The target is a DNA-binding response regulator of the NarL/FixJ family from Paenibacillus, and the sequence used may cover only part of the protein. The site comprises a helix near its N-terminus and a nearby loop.

Target sequence: MLKIKVLLADDQELILESLHIVLSMEEDLEIVGLAKNGEEAVKGCEQFMPDIVLMDINMPVMDGVAATALIKERIPATKIIMLTSYKEVEYVLAALSYGAEGYLLKALHPKDLAAGIRVVQAGGTLITQEMASKMIKSINNTTPAKNNEFGLTAREIEVQHKLATYKGCQLFLNIAIE

Starting binder, a helical 68-residue minibinder: MSESERIFEAAFRYLKAAYRRLHPEEEDEDEVQYQALNALEQLIQDDEQEELYLKRKAEVEKRMRAKQ

Co-folded model of the target and the binder:
């Protein structure tokens, strides 16, 4: 049986262990590494070659955005889902610009976490309607030359066009709208 | 019980279980709850969960102060 290899990155040991417990309940997931900062996440990706990284944003030494940039440069096949609190959603844009496949609210809800992982593994993108609207507005506020000053690239626009491809994406979009 | 409250209570249980796994020598249940609540703060999803969090934190802190 092929399992989805997942690396978890969060600077809070208790949250990291709790995510490990929750995701280990899913038979199609395998937790291959735990990282307490972005530097450990990059090294863990190089060592374990995970399919998916769940990446916290605020971490010491190297934050999740910087780690995303390095992982996508060095191991572009690794897919990255940002973990964010509902108050941090506006800081996700930089990670998306470096190629992260979307974001999830940081929650210990097994079905929502696993559904998001499966969507991204299958080639989907996890971006809320609110975030997609912000990306579109950022593009529209630039000149017709299309290089916006907020860091959105043609790649980021492609991610927006793939929104809501799977049932799991629709579920997360509805949650974020409310 | 609301879905929001169910999610909060499940998260609290998972965090306590994780703390006990990491610190099996810890015998003070109030310490277990305190540490779990500190981590739980980052997992709050709405105002209902924030109210539950504040209530639980105040209860634990009150019990811990009474032991001093």

At the start, binder Y14, L15, A18, Y19, R21 and L22, all on the first helix, lie along the target helix that carries L14, E17 and V22. Binder A11, Q42 and L43 meet the target loop around K106 and L108. All structures and binding effects here are computed, not measured. Each round applies swaps to the parent, the best design so far, and is judged against it.

## Round 1: A11->R

With A11->R, the predicted interface is likely better than the parent's. On the binder's first helix, alanine rests against target L108, whereas arginine hydrogen-bonds to the backbone of target K106 and L108 and packs against A107. Anchoring this loop plausibly outweighs losses elsewhere, including binder Q42's hydrogen bond to target K106. The swap is kept.

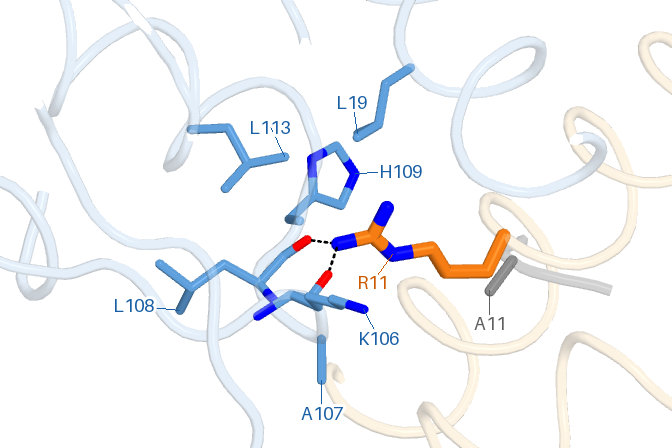
A11->R near target K106, A107 and L108, with the old side chain gray, the new one orange and target residues blue. These views use one predicted model apiece and draw its polar contacts as dashes; a bond that most other predictions lack is treated as absent in the text.

## Round 2: Y14->Q, L43->F, Q45->W

Checked in silico, Y14->Q, L43->F and Q45->W look like a large downgrade. The pose shifts. Binder Q14 hydrogen-bonds to target S18 and keeps V22, but loses the tyrosine's contacts with M25 and P110. Binder F43 adds target I15, and W45 adds T165. Lost aromatic packing may be the cost, but the swaps cannot be separated here.

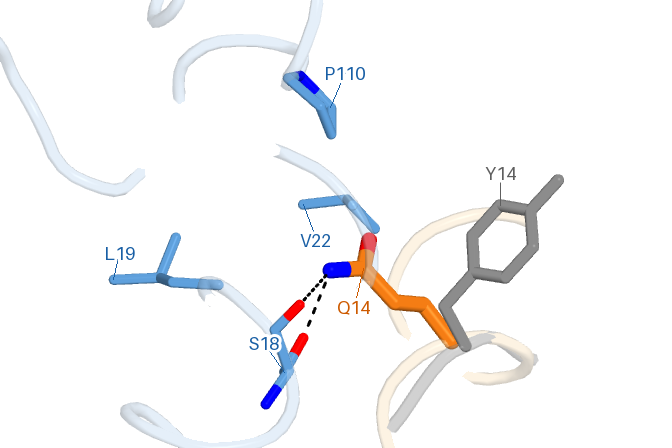
Y14->Q near target S18, V22 and P110, with the old binder laid onto the new pose.

## Round 3: Q45->Y

For binding the target, Q45->Y is predicted to be beneficial. This binder loop position touches target A107 before and after, and binder A10 gains a contact with target H109. A flat ring may cover the small alanine better than a flexible amide does, though the contacts alone do not establish this. Y45 joins R11 in the parent.

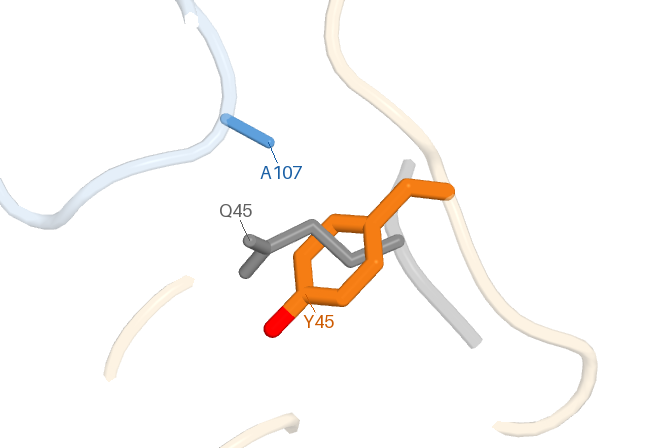
Q45->Y beside target A107.

## Round 4: A17->V, L22->E, A39->V

The modelled interface with A17->V, L22->E and A39->V is likely far worse than the parent's, and no reliable pose emerges. In the parent, binder A17 grazes target I21, L22 lies against E13 and E17, and A39 meets L14. Glutamate could repel the two acidic target residues, and either valine could crowd the interface.

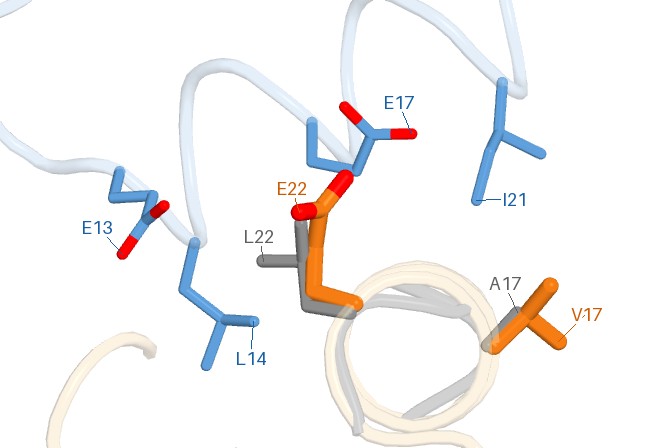
L22->E and A17->V near target E13, L14, E17 and I21, with the variant laid onto the parent's pose.

## Round 5: A36->S

Tested computationally, A36->S looks like a major step down, with no dependable placement of the binder. A36, on the binder's second helix, only brushes target L14, so its contacts do not explain an effect this large. Serine's polarity or weaker helix preference may contribute.

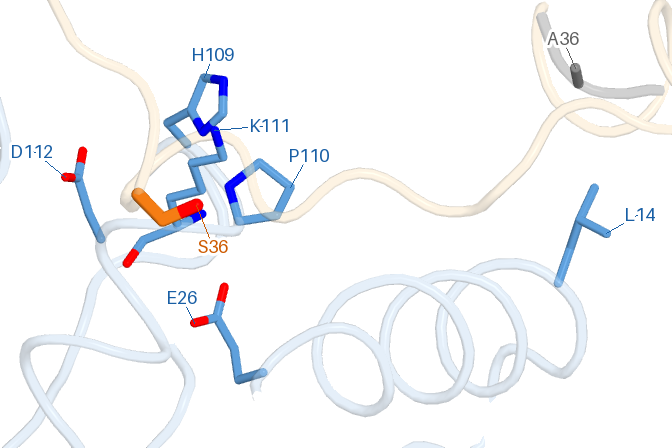
A36->S with target L14, E26 and H109 to D112, the variant laid onto the parent's pose.

## Round 6: R21->M

As far as predicted binding goes, R21->M is strongly detrimental. Binder R21 forms a salt bridge with target E17 and packs against I21, while the methionine variant has no trustworthy pose. Methionine offers a long nonpolar chain but no charge, which suggests that the ion pair helps position this parent.

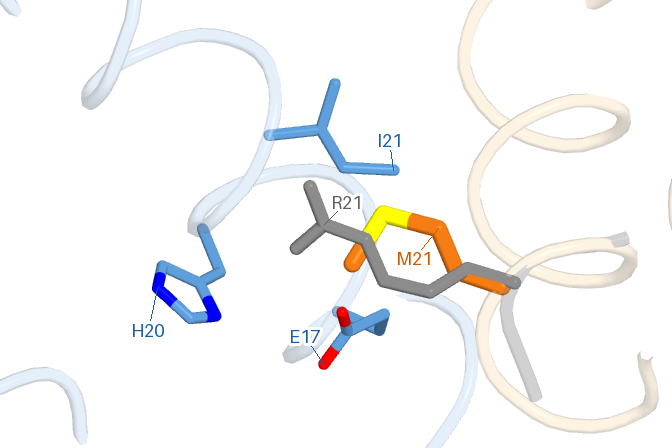
R21->M near target E17, H20 and I21, with the variant laid onto the parent's pose.

## Round 7: R11->N, Y14->Q, A18->I

Together, R11->N, Y14->Q and A18->I give a predicted interface likely worse than the parent's. In a shifted pose, binder N11 has no stable contact, and Q14 exchanges the tyrosine's hydrophobic partners for target L173 and a hydrogen bond to its backbone. Binder I18 retains alanine's neighbours, target L14, E17 and S18. New polar links, binder H23 to target E13 and binder E50 to target K87, apparently do not compensate.

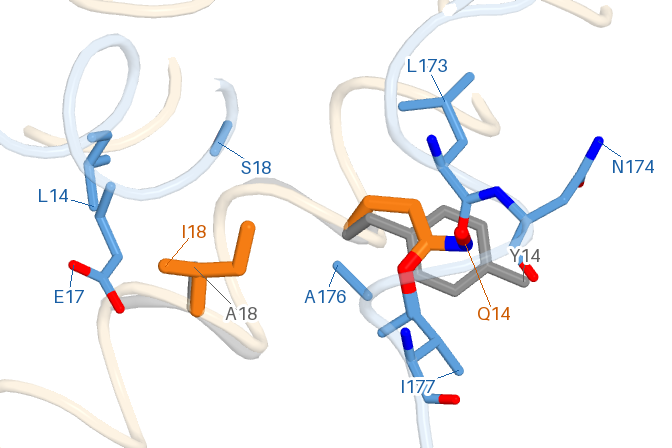
Y14->Q and A18->I near target L14, E17, S18 and L173, with the old binder laid onto the new pose.

## Round 8: Y14->Q

Checked alone in silico, Y14->Q looks like a severe downgrade. The binder's tyrosine covers target V22, M25 and P110, whereas glutamine finds no lasting partner and the pose moves. This nonpolar patch appears to need a broad hydrophobic side chain. The swap may therefore account for much of the loss in rounds 2 and 7.

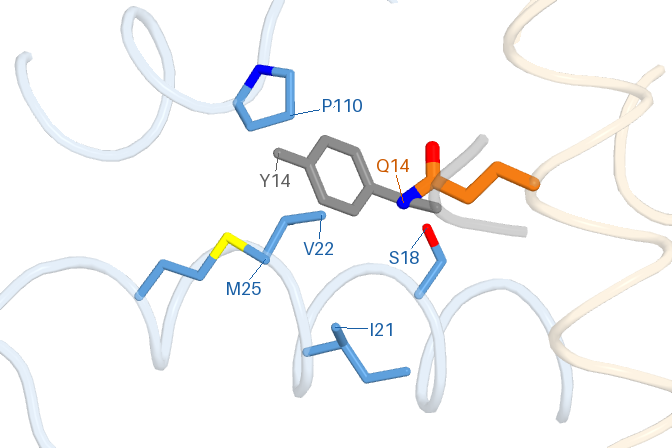
Y14->Q near target S18, I21, V22, M25 and P110.

## Round 9: L22->F

For target binding, L22->F is expected to be highly detrimental, and the model cannot place the variant with confidence. Binder L22 lies against target E13 and E17, whose side chains have nonpolar stems. Phenylalanine is also hydrophobic, so its larger, rigid shape is the likelier problem.

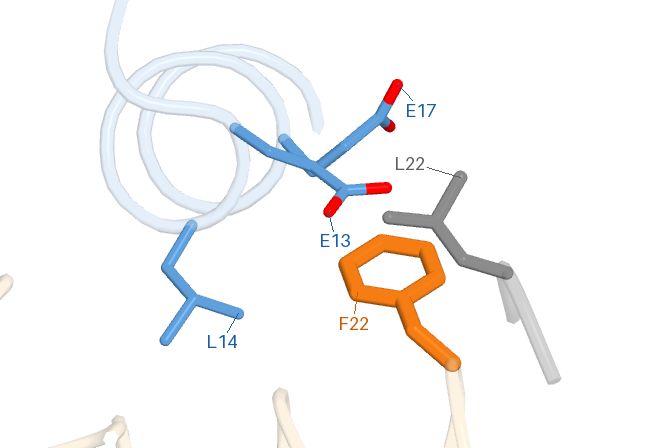
L22->F beside target E13, L14 and E17.

## Round 10: R11->N

With R11->N, the computed interface is likely on a par with the parent's. Binder R11 hydrogen-bonds to the backbone of target K106 and touches P110, while asparagine bonds to the backbone of A107. A hydrogen bond to this loop thus seems more important than length or positive charge. The parent keeps R11.

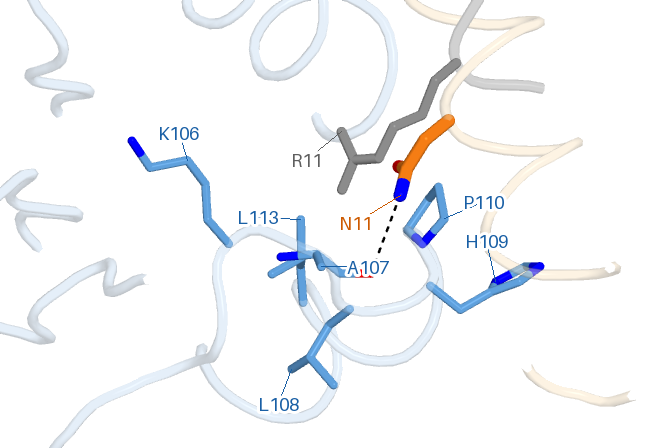
R11->N beside the target loop from K106 to P110.

## Round 11: R21->Q

Evaluated in silico, R21->Q looks like a steep decline, leaving no credible pose. Glutamine can donate hydrogen bonds but cannot reproduce the binder arginine's salt bridge with target E17. Since polar and nonpolar neutral replacements both fare badly, charge is probably what this parent needs here.

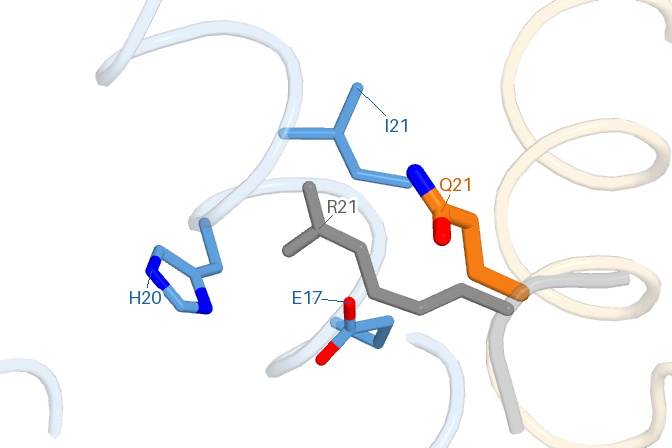
R21->Q near target E17, H20 and I21.

## Round 12: R11->E, Y14->K, A36->G

As far as modelled binding goes, R11->E, Y14->K and A36->G are strongly detrimental, and the pose is unresolved. Glutamate's side chain cannot donate the hydrogen bond that binder R11 makes to the target backbone. Lysine replaces the ring covering target V22 and M25 with a charged chain, and glycine may loosen the binder's second helix. Any of these could be responsible.

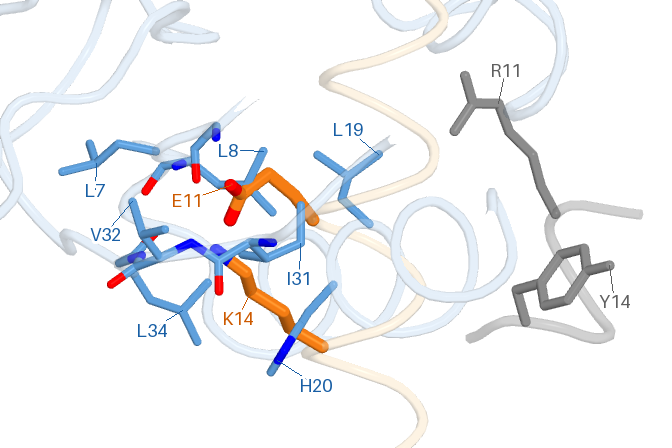
R11->E and Y14->K with target V6 to L8, L19, H20 and I31 to L34, the variant laid onto the parent's pose.

## Round 13: L15->E, R21->L, L22->M

The predicted interface with L15->E, R21->L and L22->M is likely much poorer than the parent's, again without a reliable pose. Binder L15 packs against target L14, I15 and S18, a largely nonpolar setting ill suited to glutamate. R21->L removes the salt bridge to target E17. With both liabilities present, little can be inferred about methionine at binder position 22.

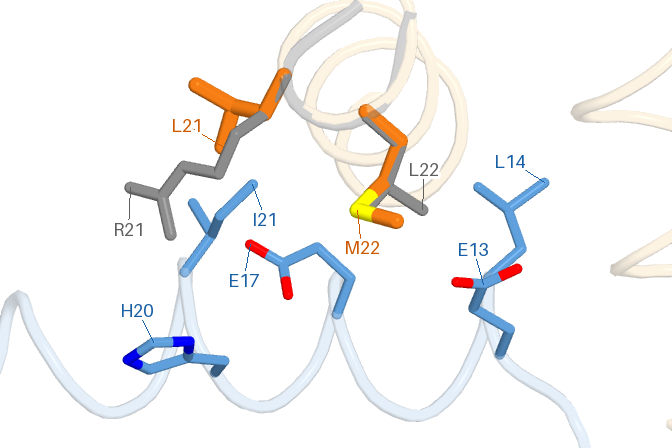
L22->M and R21->L near target E13, E17, H20 and I21, with the variant laid onto the parent's pose.

## Round 14: A10->Q, A18->V, L43->I

Checked computationally, A10->Q, A18->V and L43->I look like a downgrade. Binder Q10 loses alanine's contact with target H109, V18 keeps target E17 but not L14 or S18, and I43 still meets target K106. The shifted pose also takes binder Y14 off target V22 and M25, a plausible cost that cannot be assigned to one swap.

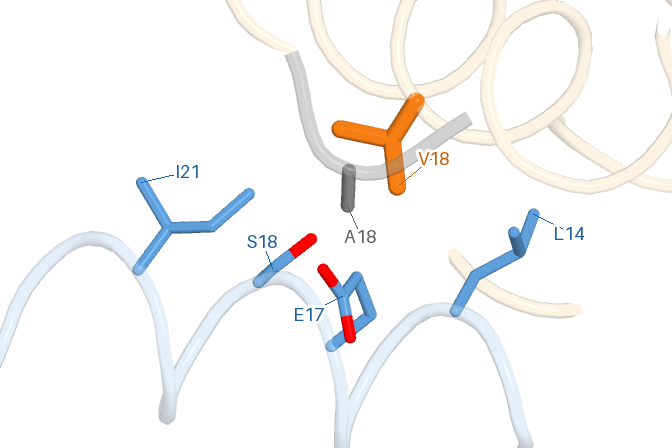
A18->V near target L14, E17, S18 and I21.

## Round 15: Y14->F, A18->I, Y19->H

For binding the target, Y14->F, A18->I and Y19->H are predicted to be beneficial. The pose shifts, and binder F14 keeps target V22 while trading M25 and P110 for S18, F172 and I175. Binder I18 keeps target E17 and S18 and exchanges L14 for I21, while H19, like the tyrosine, touches target L14. A ring without a hydroxyl may suit this more extensive hydrophobic pocket, but no swap is isolated. Binder H23 gains a hydrogen bond to target E13, as it also does in the poorer variants of rounds 7, 8 and 14. All three swaps carry forward.

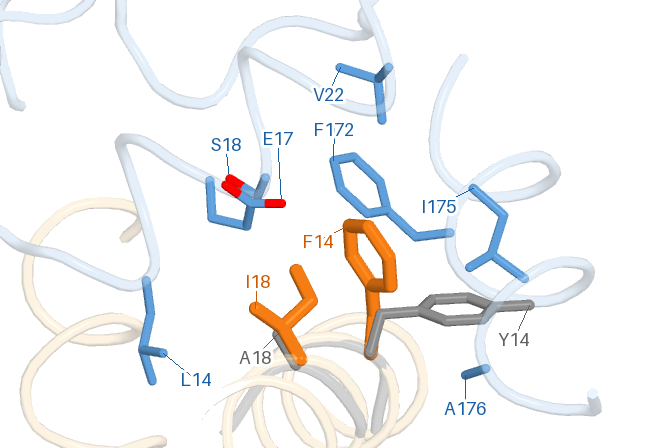
Y14->F and A18->I near target S18, V22, F172 and I175, with the old binder laid onto the new pose.

## Round 16: Y45->Q

With the reversion Y45->Q, the modelled interface is likely worse than the parent's. Both binder side chains touch target A107, so the contacts say little about why, although the pose moves. Together with round 3, this supports a preference for tyrosine over glutamine in two different backgrounds.

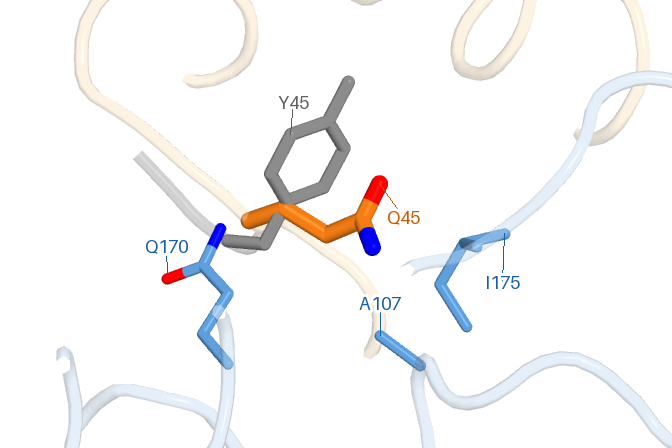
Y45->Q near target A107, Q170 and I175, with the old binder laid onto the new pose.

## Round 17: E31->Y

Tested in silico, E31->Y looks like a wash. Neither side chain at this position on the binder's second helix holds a contact with the target, which probably explains the indifference. The parent retains E31.

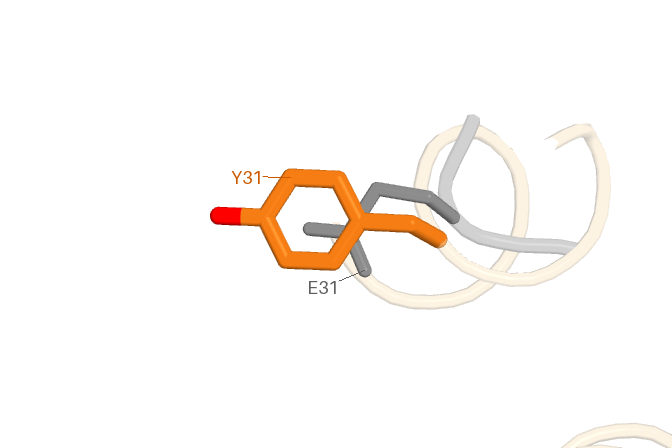
E31->Y, with no target residue close enough to be drawn.

## Round 18: L22->T

As far as predicted binding goes, L22->T is sharply detrimental. Binder L22 packs against target E13 and E17, whereas the shorter, polar threonine only skims E13. The pose shifts, and a new contact between binder I44 and target Y86 does not appear to compensate. Since phenylalanine also fares badly, this position seems to need leucine's size and shape.

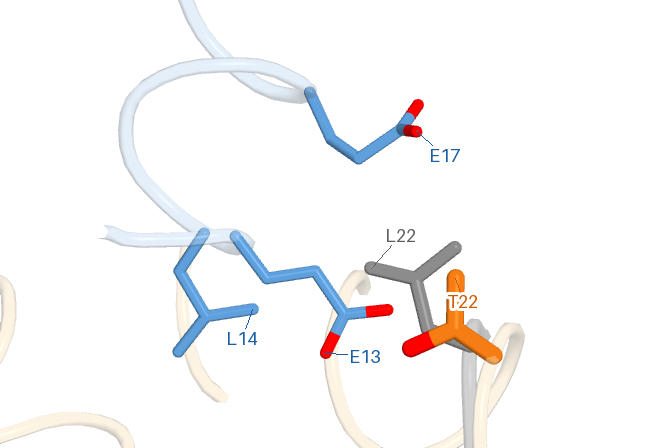
L22->T beside target E13, L14 and E17.

## Final design and target preferences

The best design comes from round 15 and carries A11->R, Y14->F, A18->I, Y19->H and Q45->Y. Its interface is modelled with confidence and is predicted to be far better than the starting one.

Final sequence: MSESERIFEARFRFLKAIHRRLHPEEEDEDEVQYQALNALEQLIYDDEQEELYLKRKAEVEKRMRAKQ

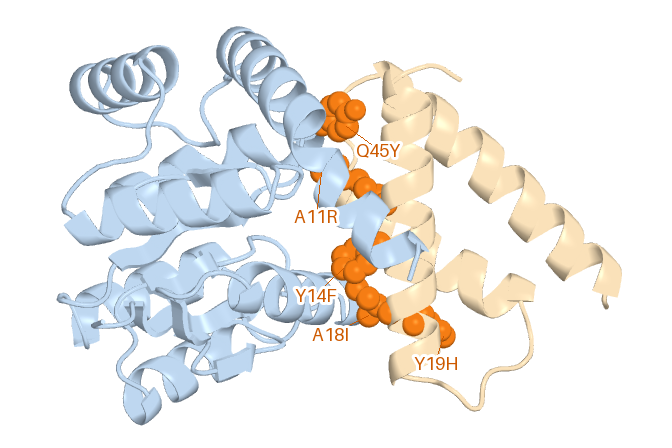
The whole final complex, with the target pale blue, the binder pale orange and side chains that differ from the start as orange spheres.

The predictions favor a hydrophobic face on the binder's first helix. This means an aromatic ring at position 14, against target V22, F172 and I175, and leucine at 22, against target E13 and E17. Binder L15, H19 and A39 surround target L14, and binder I18 meets target I21, although their separate contributions are untested.

At the target loop, the predictions favor a hydrogen-bond donor at binder position 11, where arginine and asparagine perform similarly, and tyrosine at 45, over target A107. Binder Q42, H23 and E50 add polar links to target K106, E13 and K87, respectively. Binder R21 is worth retaining because neutral replacements undo the earlier pose, though its salt bridge to target E17 is not among the final contacts.

The predictions disfavor glutamine at binder position 14, phenylalanine or threonine at 22, and serine at 36, despite that position's minimal contact with the target.